Reading a nanobody interface on a bacterial histidine kinase, one variant at a time

Our target is a histidine kinase from Bacillales, or perhaps one domain of it, and our binder is a nanobody. Everything I describe, structures and outcomes alike, is what a structure prediction model expects, and real binding may look different. Numbering simply runs along each chain, not by an antibody scheme.

The target sequence: MMTVKPILMGAENPEGLKLEDVLDQLCNEVAHKINKIINDPSPQAKLVVRNNQAIIEHLGAAAVLQKSSYVVLDAMKANEGPTGQPRIGNTNS

The starting nanobody: EVQLVESGGGLVQAGGSLRLSCVASGIDLEDSLLAWYRQPPGNERDWVATIYRVTPYYADSVKGRFTVSRDNAKNTLYLQMNSLEPEDTATYYCWDYFNNIWGQGTLVTVSS

Modelled complex:
Amino acid sequence: MMTVKPILMGAENPEGLKLEDVLDQLCNEVAHKINKIINDPSPQAKLVVRNNQAIIEHLGAAAVLQKSSYVVLDAMKANEGPTGQPRIGNTNS
Amino acid sequence: EVQLVESGGGLVQAGGSLRLSCVASGIDLEDSLLAWYRQPPGNERDWVATIYRVTPYYADSVKGRFTVSRDNAKNTLYLQMNSLEPEDTATYYCWDYFNNIWGQGTLVTVSS
Repeated sequence: MMTVKPILMGAENPEGLKLEDVLDQLCNEVAHKINKIINDPSPQAKLVVRNNQAIIEHLGAAAVLQKSSYVVLDAMKANEGPTGQPRIGNTNS
Repeated sequence: EVQLVESGGGLVQAGGSLRLSCVASGIDLEDSLLAWYRQPPGNERDWVATIYRVTPYYADSVKGRFTVSRDNAKNTLYLQMNSLEPEDTATYYCWDYFNNIWGQGTLVTVSS
């Protein structure tokens, strides 16, 4: 009965979050987790720091891919304008 | 070679200001997640500030006094330190989380 609410913004969820904002938030939050325990000498804390550092490296790679997709999608919007509907800059004449 | 080099440390009176720089070579800081840490004499490294893109975060002890920023054209991370207190005395390090690289550090001494 319960459905999982989408996190990401889209046509069917216009109030959702942008993927770039979610990635940015995750990067900052994982970094904060590292910052809080970086000096804990326990083997458990050192393992968590190592794993979170690897997670941040993956999130960084994901952010690069997201930026690449954004550039392509933005270029497609620019090309969609010529279908007989030029953008109107000034019409008061 | 990939390295981060901090500079701008020195001796300053309490209430004074300093600006630290962290210059990267061999890597591009523009899209990276960056931090400042500091190590007080005889103590462990403490987190100071983090910046990703344009969004900074600060440790409570420096909030309102320190400002982290980045100049992508110069491939440089900055830490503007104002209203310095003797407790801010430390070696300051920059860290690039995405590349997992630390700088060598720059010493800041705040005298009363």

The nanobody sits mostly on target helices. In the middle, binder Leu33, Tyr52 and Phe98 lie against target Cys27, with Ala31, Ile56 and Gly60 nearby. Binder Tyr97 reaches Ala31, Ile34 and Ile56, and hydrogen-bonds to Asn35. Acidic target residues line one side, where binder Arg53 forms a salt bridge with Asp24. At another edge, binder Asp31 pairs with target Lys67. Framework residues Tyr37, Glu44, Arg45 and Trp47 cover the stretch from target His32 to Asn39. This design is our first reference.

The first variant is Arg53Phe + Tyr57Val, both in CDR2. It scores below the reference. Arg53 had the salt bridge with target Asp24, and Tyr57 lay against Asn28; the model places neither replacement with confidence. Phenylalanine cannot replace arginine's charge beside an acid, which may explain part of the drop, but the two substitutions are not separated. The reference stays.

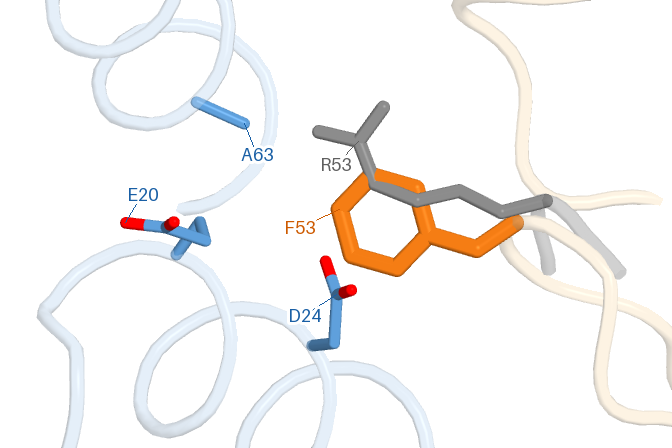
Arg53Phe, laid onto the earlier design's pose, with target Glu20, Asp24 and Ala63; old side chain gray, new one orange, target residues blue. Throughout, dashed lines are the polar contacts of just the one model drawn; the text goes by what most predictions agree on, which may be fewer bonds.

Next comes Tyr52Trp + Asn100Ile, in CDR2 and CDR3. It is far inferior by the score. Tyr52 had touched target Asp24, Cys27 and Asn28, while Asn100 rested on Gln53. With no trustworthy placement for the new side chains, the contacts cannot say which one hurts. Isoleucine does give up asparagine's polarity beside a polar glutamine, a plausible contributor. We keep the reference.

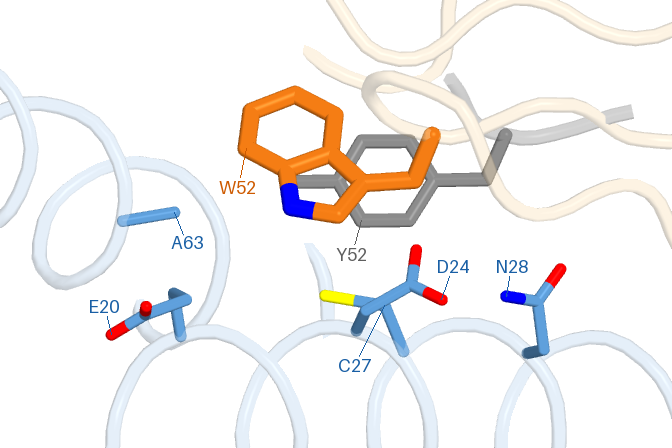
Tyr52Trp with target Glu20, Asp24, Cys27, Asn28 and Ala63.

Now four at once: Leu34Val + Tyr57Leu + Phe98Tyr + Asn100Asp. This variant also scores far below the reference. Leu34 had no steady target contact; Tyr57 touched target Asn28, Phe98 lay on Cys27, Ile56 and Gly60, and Asn100 met Gln53. The model is unsure where all four replacements go. One possible factor is the hydroxyl that tyrosine brings to a largely nonpolar patch, but nothing here isolates it. The reference is unchanged.

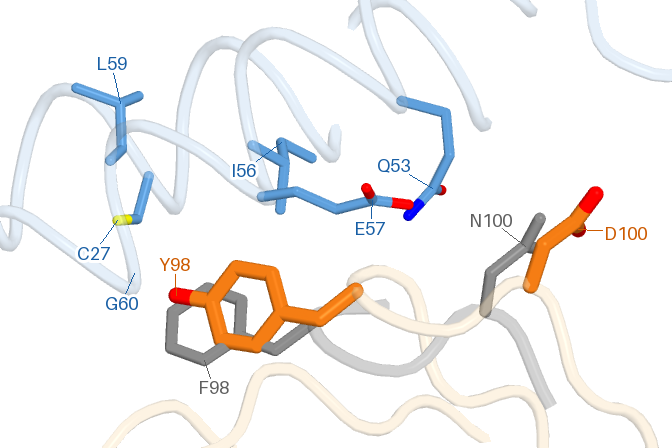
Phe98Tyr and Asn100Asp, laid onto the earlier design's pose, with target Cys27, Gln53, Ile56, Glu57, Leu59 and Gly60.

Tyr57Thr takes one of those positions alone. It scores level with the reference. The tyrosine's contact with target Asn28 disappears, and threonine makes no steady contact in its place. The likely reading is that this contact contributes little to the predicted binding. The reference, still carrying Tyr57, goes forward.

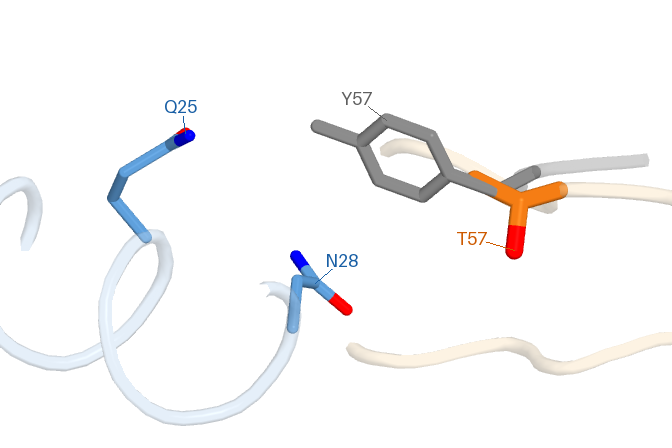
Tyr57Thr with target Gln25 and Asn28.

Leu33Met + Tyr52Arg pairs CDR1 with CDR2. It is superior by the score and becomes the new reference. Met33 touches target Cys27 and Asn28, where Leu33 had touched Cys27, Ala31 and Ile56. Arg52 gives up the tyrosine's contacts with Cys27 and Asn28 but adds a salt bridge with Asp24, and Arg53 gains one with Asp21. Some contacts around Asn35 are lost. Positive charge facing acids probably helps, though methionine's share is unknown.

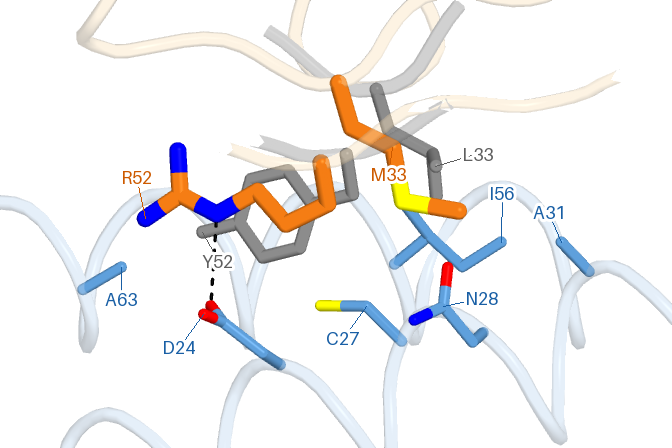
Leu33Met and Tyr52Arg with target Asp24, Cys27, Asn28, Ala31, Ile56 and Ala63.

On that background we try Tyr97Ile in CDR3. It scores below the reference. Tyr97 had lain on target Ala31 and Ile56 and hydrogen-bonded to Asn35; Ile97 keeps contact with Ile56 and the backbone hydrogen bond to Gln53, but loses the rest. Isoleucine has no polar group in its side chain to replace the bond to Asn35, a probable cost in this setting. The reference keeps Tyr97.

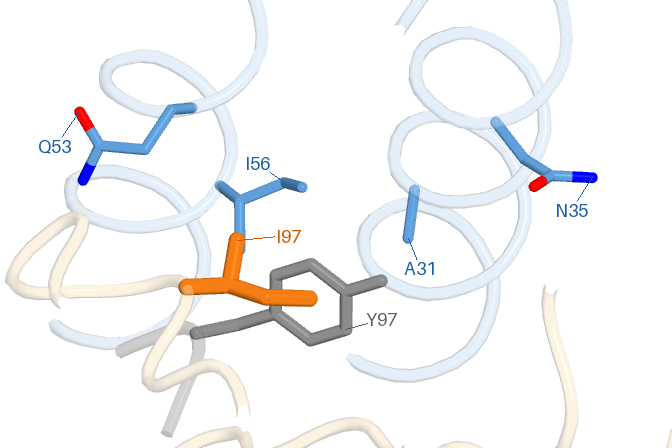
Tyr97Ile with target Ala31, Asn35, Gln53 and Ile56.

The same substitution returns in company: Pro56Ile + Tyr57Thr + Tyr97Ile + Phe98Gly. This time the variant scores above the reference and replaces it. Pro56 had no steady contact, and neither does Ile56. Thr57 again lets go of target Asn28. Ile97 and Gly98 make only light contacts where two aromatic rings had been, yet Met33 now reaches target Ile56, Asp31 touches Val64 and Arg45 touches Ile38. Removing bulk may let the loops resettle, but the contacts do not show which substitution brings the gain. Tyr97Ile alone was unfavorable, so its effect appears to depend on its surroundings.

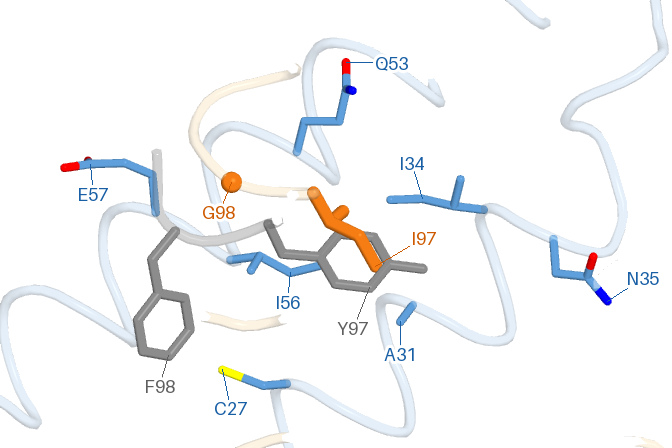
Tyr97Ile and Phe98Gly with target Cys27, Ala31, Ile34, Asn35, Gln53, Ile56 and Glu57.

Arg52Lys looks like a conservative exchange, positive for positive. It is far inferior by the score. Arg52 had touched target Asp24 and Cys27 and held a salt bridge with Asp24; Lys52 has no confident placement. Charge alone therefore seems insufficient: arginine's broader, flatter charged group may suit this spot better. The reference keeps Arg52.

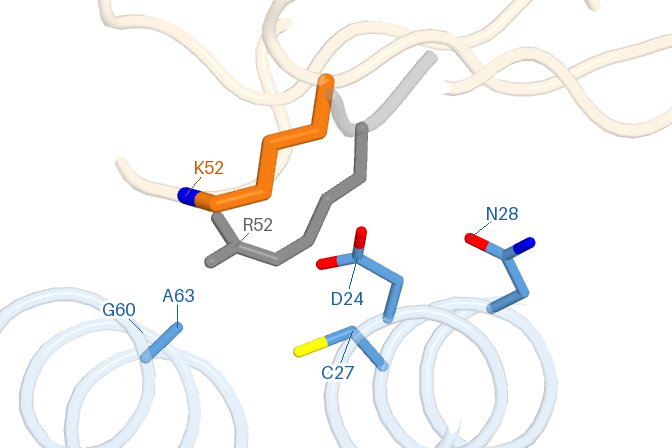
Arg52Lys with target Asp24, Cys27, Asn28, Gly60 and Ala63.

Gly98Thr adds a small polar side chain in CDR3. It comes out about even with the reference. Gly98 had only light contact with target Gln53, Ile56 and Glu57, and Thr98 still makes only light contact, with Ile56 and Glu57. The modest addition seems to be tolerated without being used. Glycine stays in the reference.

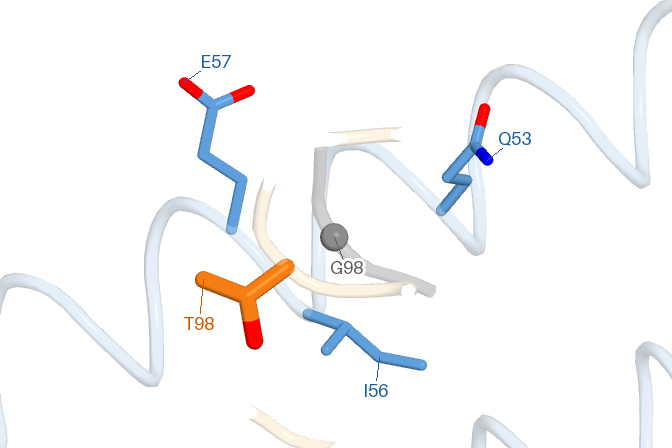
Gly98Thr with target Gln53, Ile56 and Glu57.

Arg52Tyr + Gly98Leu restores an aromatic ring at 52 and adds a nonpolar side chain at 98. It scores far below the reference. Tyr52 touches target Cys27 but loses the salt bridge with Asp24, while Leu98 does gain contact with Ile56. Asp31 also loses its contacts with Val64 and Lys67. The missing charge pair at 52 is a reasonable suspect, though leucine's effect is not separated. No change to the reference.

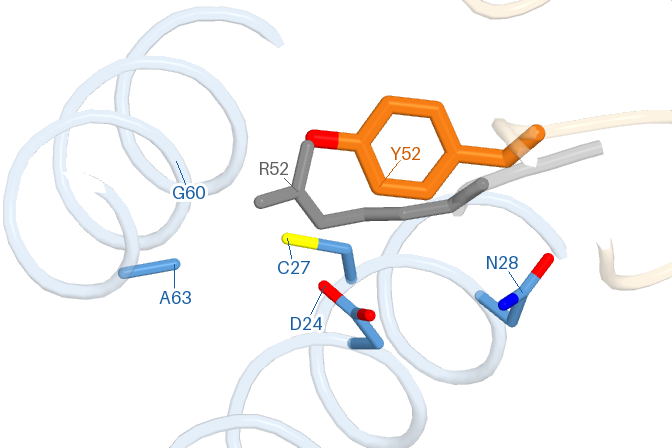
Arg52Tyr with target Asp24, Cys27, Asn28, Gly60 and Ala63.

Asn99Lys is a single CDR3 substitution. It is superior by the score and becomes the reference. Asn99 had only brushed target Glu57; Lys99 lies against it and forms a salt bridge. Opposite charges offer a simple explanation. The gain comes even though binder Asp96 now sits near the same glutamate, like charge beside like, and some contacts with target Ile38 and Gln53 are lost.

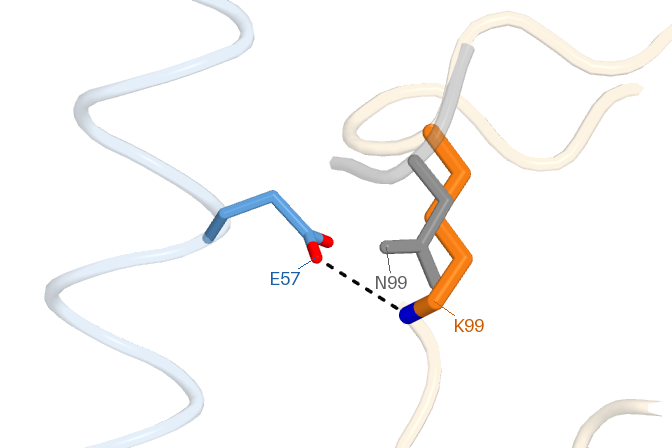
Asn99Lys with target Glu57.

Thr50Arg + Arg52Thr + Ile97Val + Asn100Met changes two loops together. It is far inferior by the score. Arg50 gains a hydrogen bond to target Asn28 and contact with Ala31. Thr52 keeps a hydrogen bond to Asp24 but not the salt bridge, and Arg53 loses its own contacts with Asp24. Val97 touches Ile56 without the backbone bond to Gln53, and Met100 keeps only nonbonded contact with Gln53. Weaker charge pairing at Asp24 fits the drop, but four substitutions share it. The reference holds.

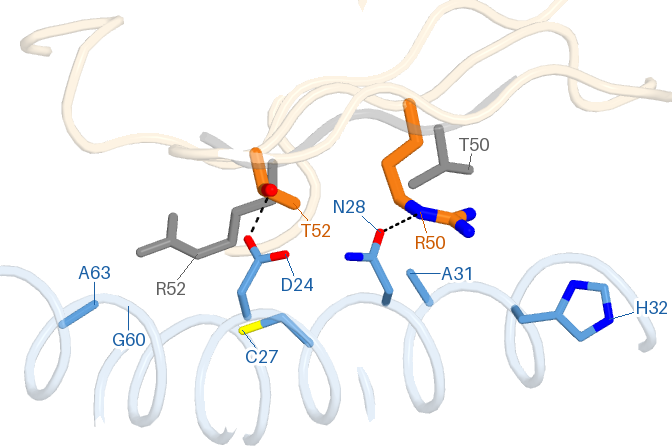
Arg52Thr and Thr50Arg with target Asp24, Cys27, Asn28, Ala31, His32, Gly60 and Ala63.

Asp31Thr tests the charge in CDR1. It scores much the same as the reference. The salt bridge between Asp31 and target Lys67 is gone, and Thr31 has no steady contact. By inference, that charge pair adds little to the predicted binding here. Asp31 remains.

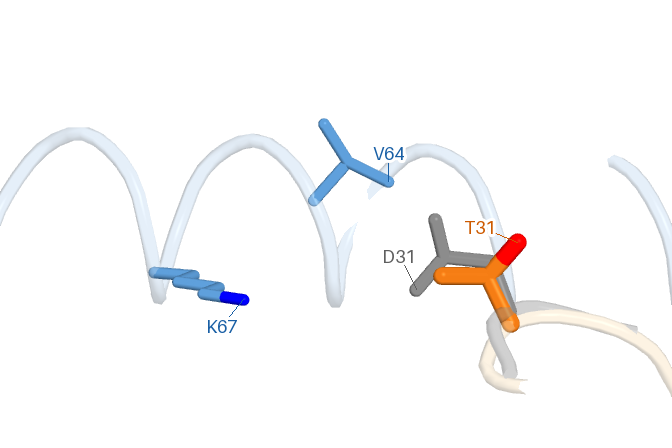
Asp31Thr with target Val64 and Lys67.

Arg52Tyr + Gly98Arg brings tyrosine back to 52, now with a positive charge at 98. It scores far below the reference. Tyr52 still touches target Asp24 and Cys27, but without a salt bridge. Arg98 lies on Ile56 and Glu57, and the salt bridges from Asp31 to Lys67 and from Arg53 to Asp21 are lost. Contact without charge pairing at 52 again looks like a poor exchange, though Arg98 may contribute. The reference stands.

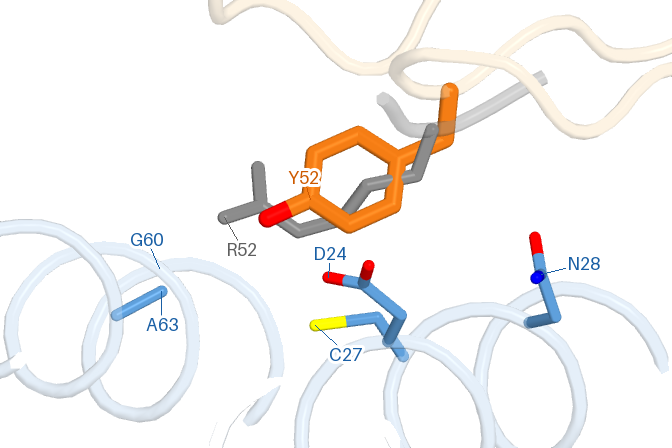
Arg52Tyr with target Asp24, Cys27, Asn28, Gly60 and Ala63.

Asp31Glu keeps the negative charge on a longer side chain. By the score it is neither superior nor inferior. Glu31 retains the salt bridge with target Lys67; elsewhere, Arg53 loses its salt bridge with Asp24 while Thr55 gains a hydrogen bond to that residue. The extra length appears to bring no clear benefit. Asp31 is kept.

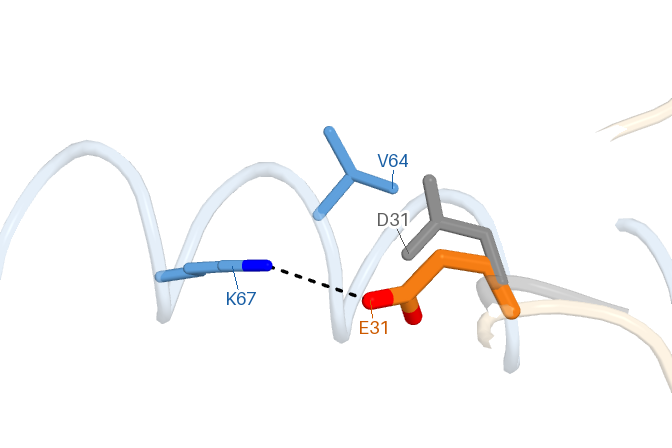
Asp31Glu with target Val64 and Lys67.

Met33Trp + Arg52Val + Thr57Tyr + Lys99His touches all three CDRs. It is far inferior by the score. Met33 had lain on target Cys27, Asn28 and Ile56, while Arg52 and Lys99 held salt bridges with Asp24 and Glu57; Thr57 had no steady contact. None of the replacements is placed confidently. Valine has no charge to offer Asp24, a likely part of the loss, but the shares cannot be divided. We keep the reference.

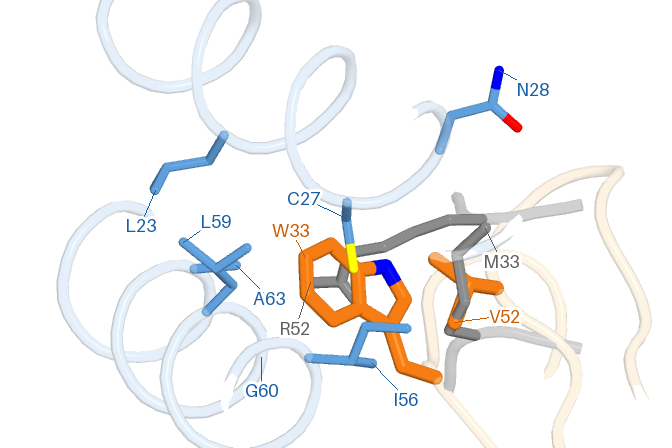
Met33Trp and Arg52Val with target Leu23, Cys27, Asn28, Ile56, Leu59, Gly60 and Ala63.

Asp31Gly + Asp96Ser + Gly98Asn + Asn100Glu removes two negative charges and adds one. It scores far below the reference. Gly31 loses target Lys67, and Ser96 ends the like-charge proximity to Glu57. Asn98 gains a hydrogen bond to Glu57, but Glu100 drops the hydrogen bond to Gln53 and only grazes target Arg50. Losing the Gln53 contact may matter; the combination leaves that open. The reference is untouched.

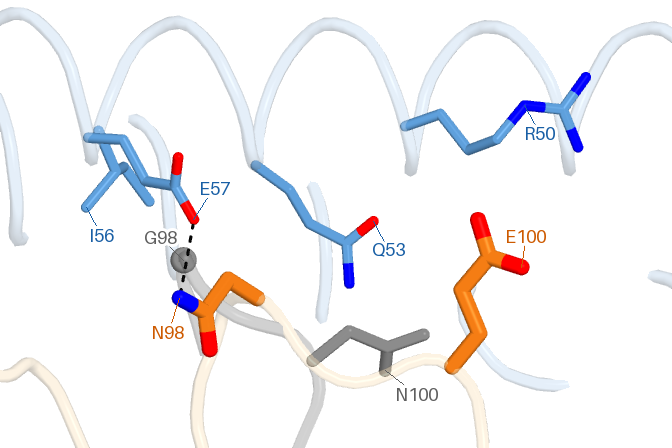
Gly98Asn and Asn100Glu with target Arg50, Gln53, Ile56 and Glu57.

Thr50Gly strips a CDR2 side chain to almost nothing. Its score is on par with the reference. Thr50 had only skimmed target Asn28, and Gly50 makes no steady contact. With so little contact to lose, a flat result is unsurprising. Thr50 stays.

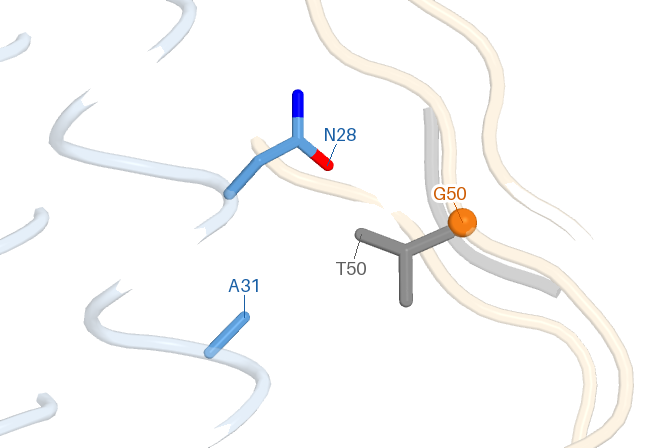
Thr50Gly with target Asn28 and Ala31.

That was the last variant. The overall best is the reference set by Asn99Lys, which also carries Leu33Met, Tyr52Arg, Pro56Ile, Tyr57Thr, Tyr97Ile and Phe98Gly. It scores far above the starting design, and the model has moderate confidence in its interface.

The final nanobody: EVQLVESGGGLVQAGGSLRLSCVASGIDLEDSMLAWYRQPPGNERDWVATIRRVTITYADSVKGRFTVSRDNAKNTLYLQMNSLEPEDTATYYCWDIGKNIWGQGTLVTVSS

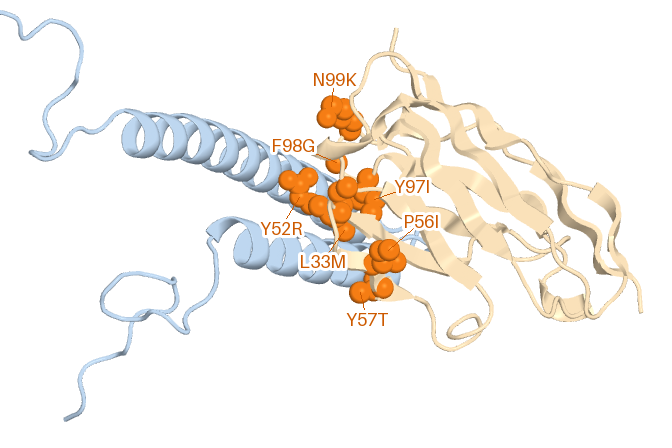
The whole final complex, target pale blue and binder pale orange, with side chains that differ from the start as orange spheres.

So what does this target want from a binder? The predictions favor positive charge against its acids. Position 52 gives the strongest lesson: arginine, facing target Asp24, is favored, and even lysine falls far short. Arginine at 53 looks worth keeping beside Asp21 and Asp24, though its replacement was tested only alongside another change. Lysine at 99, facing Glu57, is supported by a clean single substitution.

Around target Cys27 and Ile56, methionine at 33 suits the best design, while tryptophan appeared only in a poor combination. Isoleucine at 97 and glycine at 98 work together in that design, but isoleucine alone was unfavorable earlier, so treat them as a set. Threonine at 98 is tolerated; larger side chains there appeared only in losing combinations. Asparagine at 100, polar against target Gln53, is the cautious choice, since every replacement fared badly in mixed company.

Positions 31, 50 and 57 look more forgiving: single substitutions there changed little. That freedom has limits, because only a few side chains were tried alone. Above all, the predictions advise against giving up arginine at 52 for extra contact elsewhere.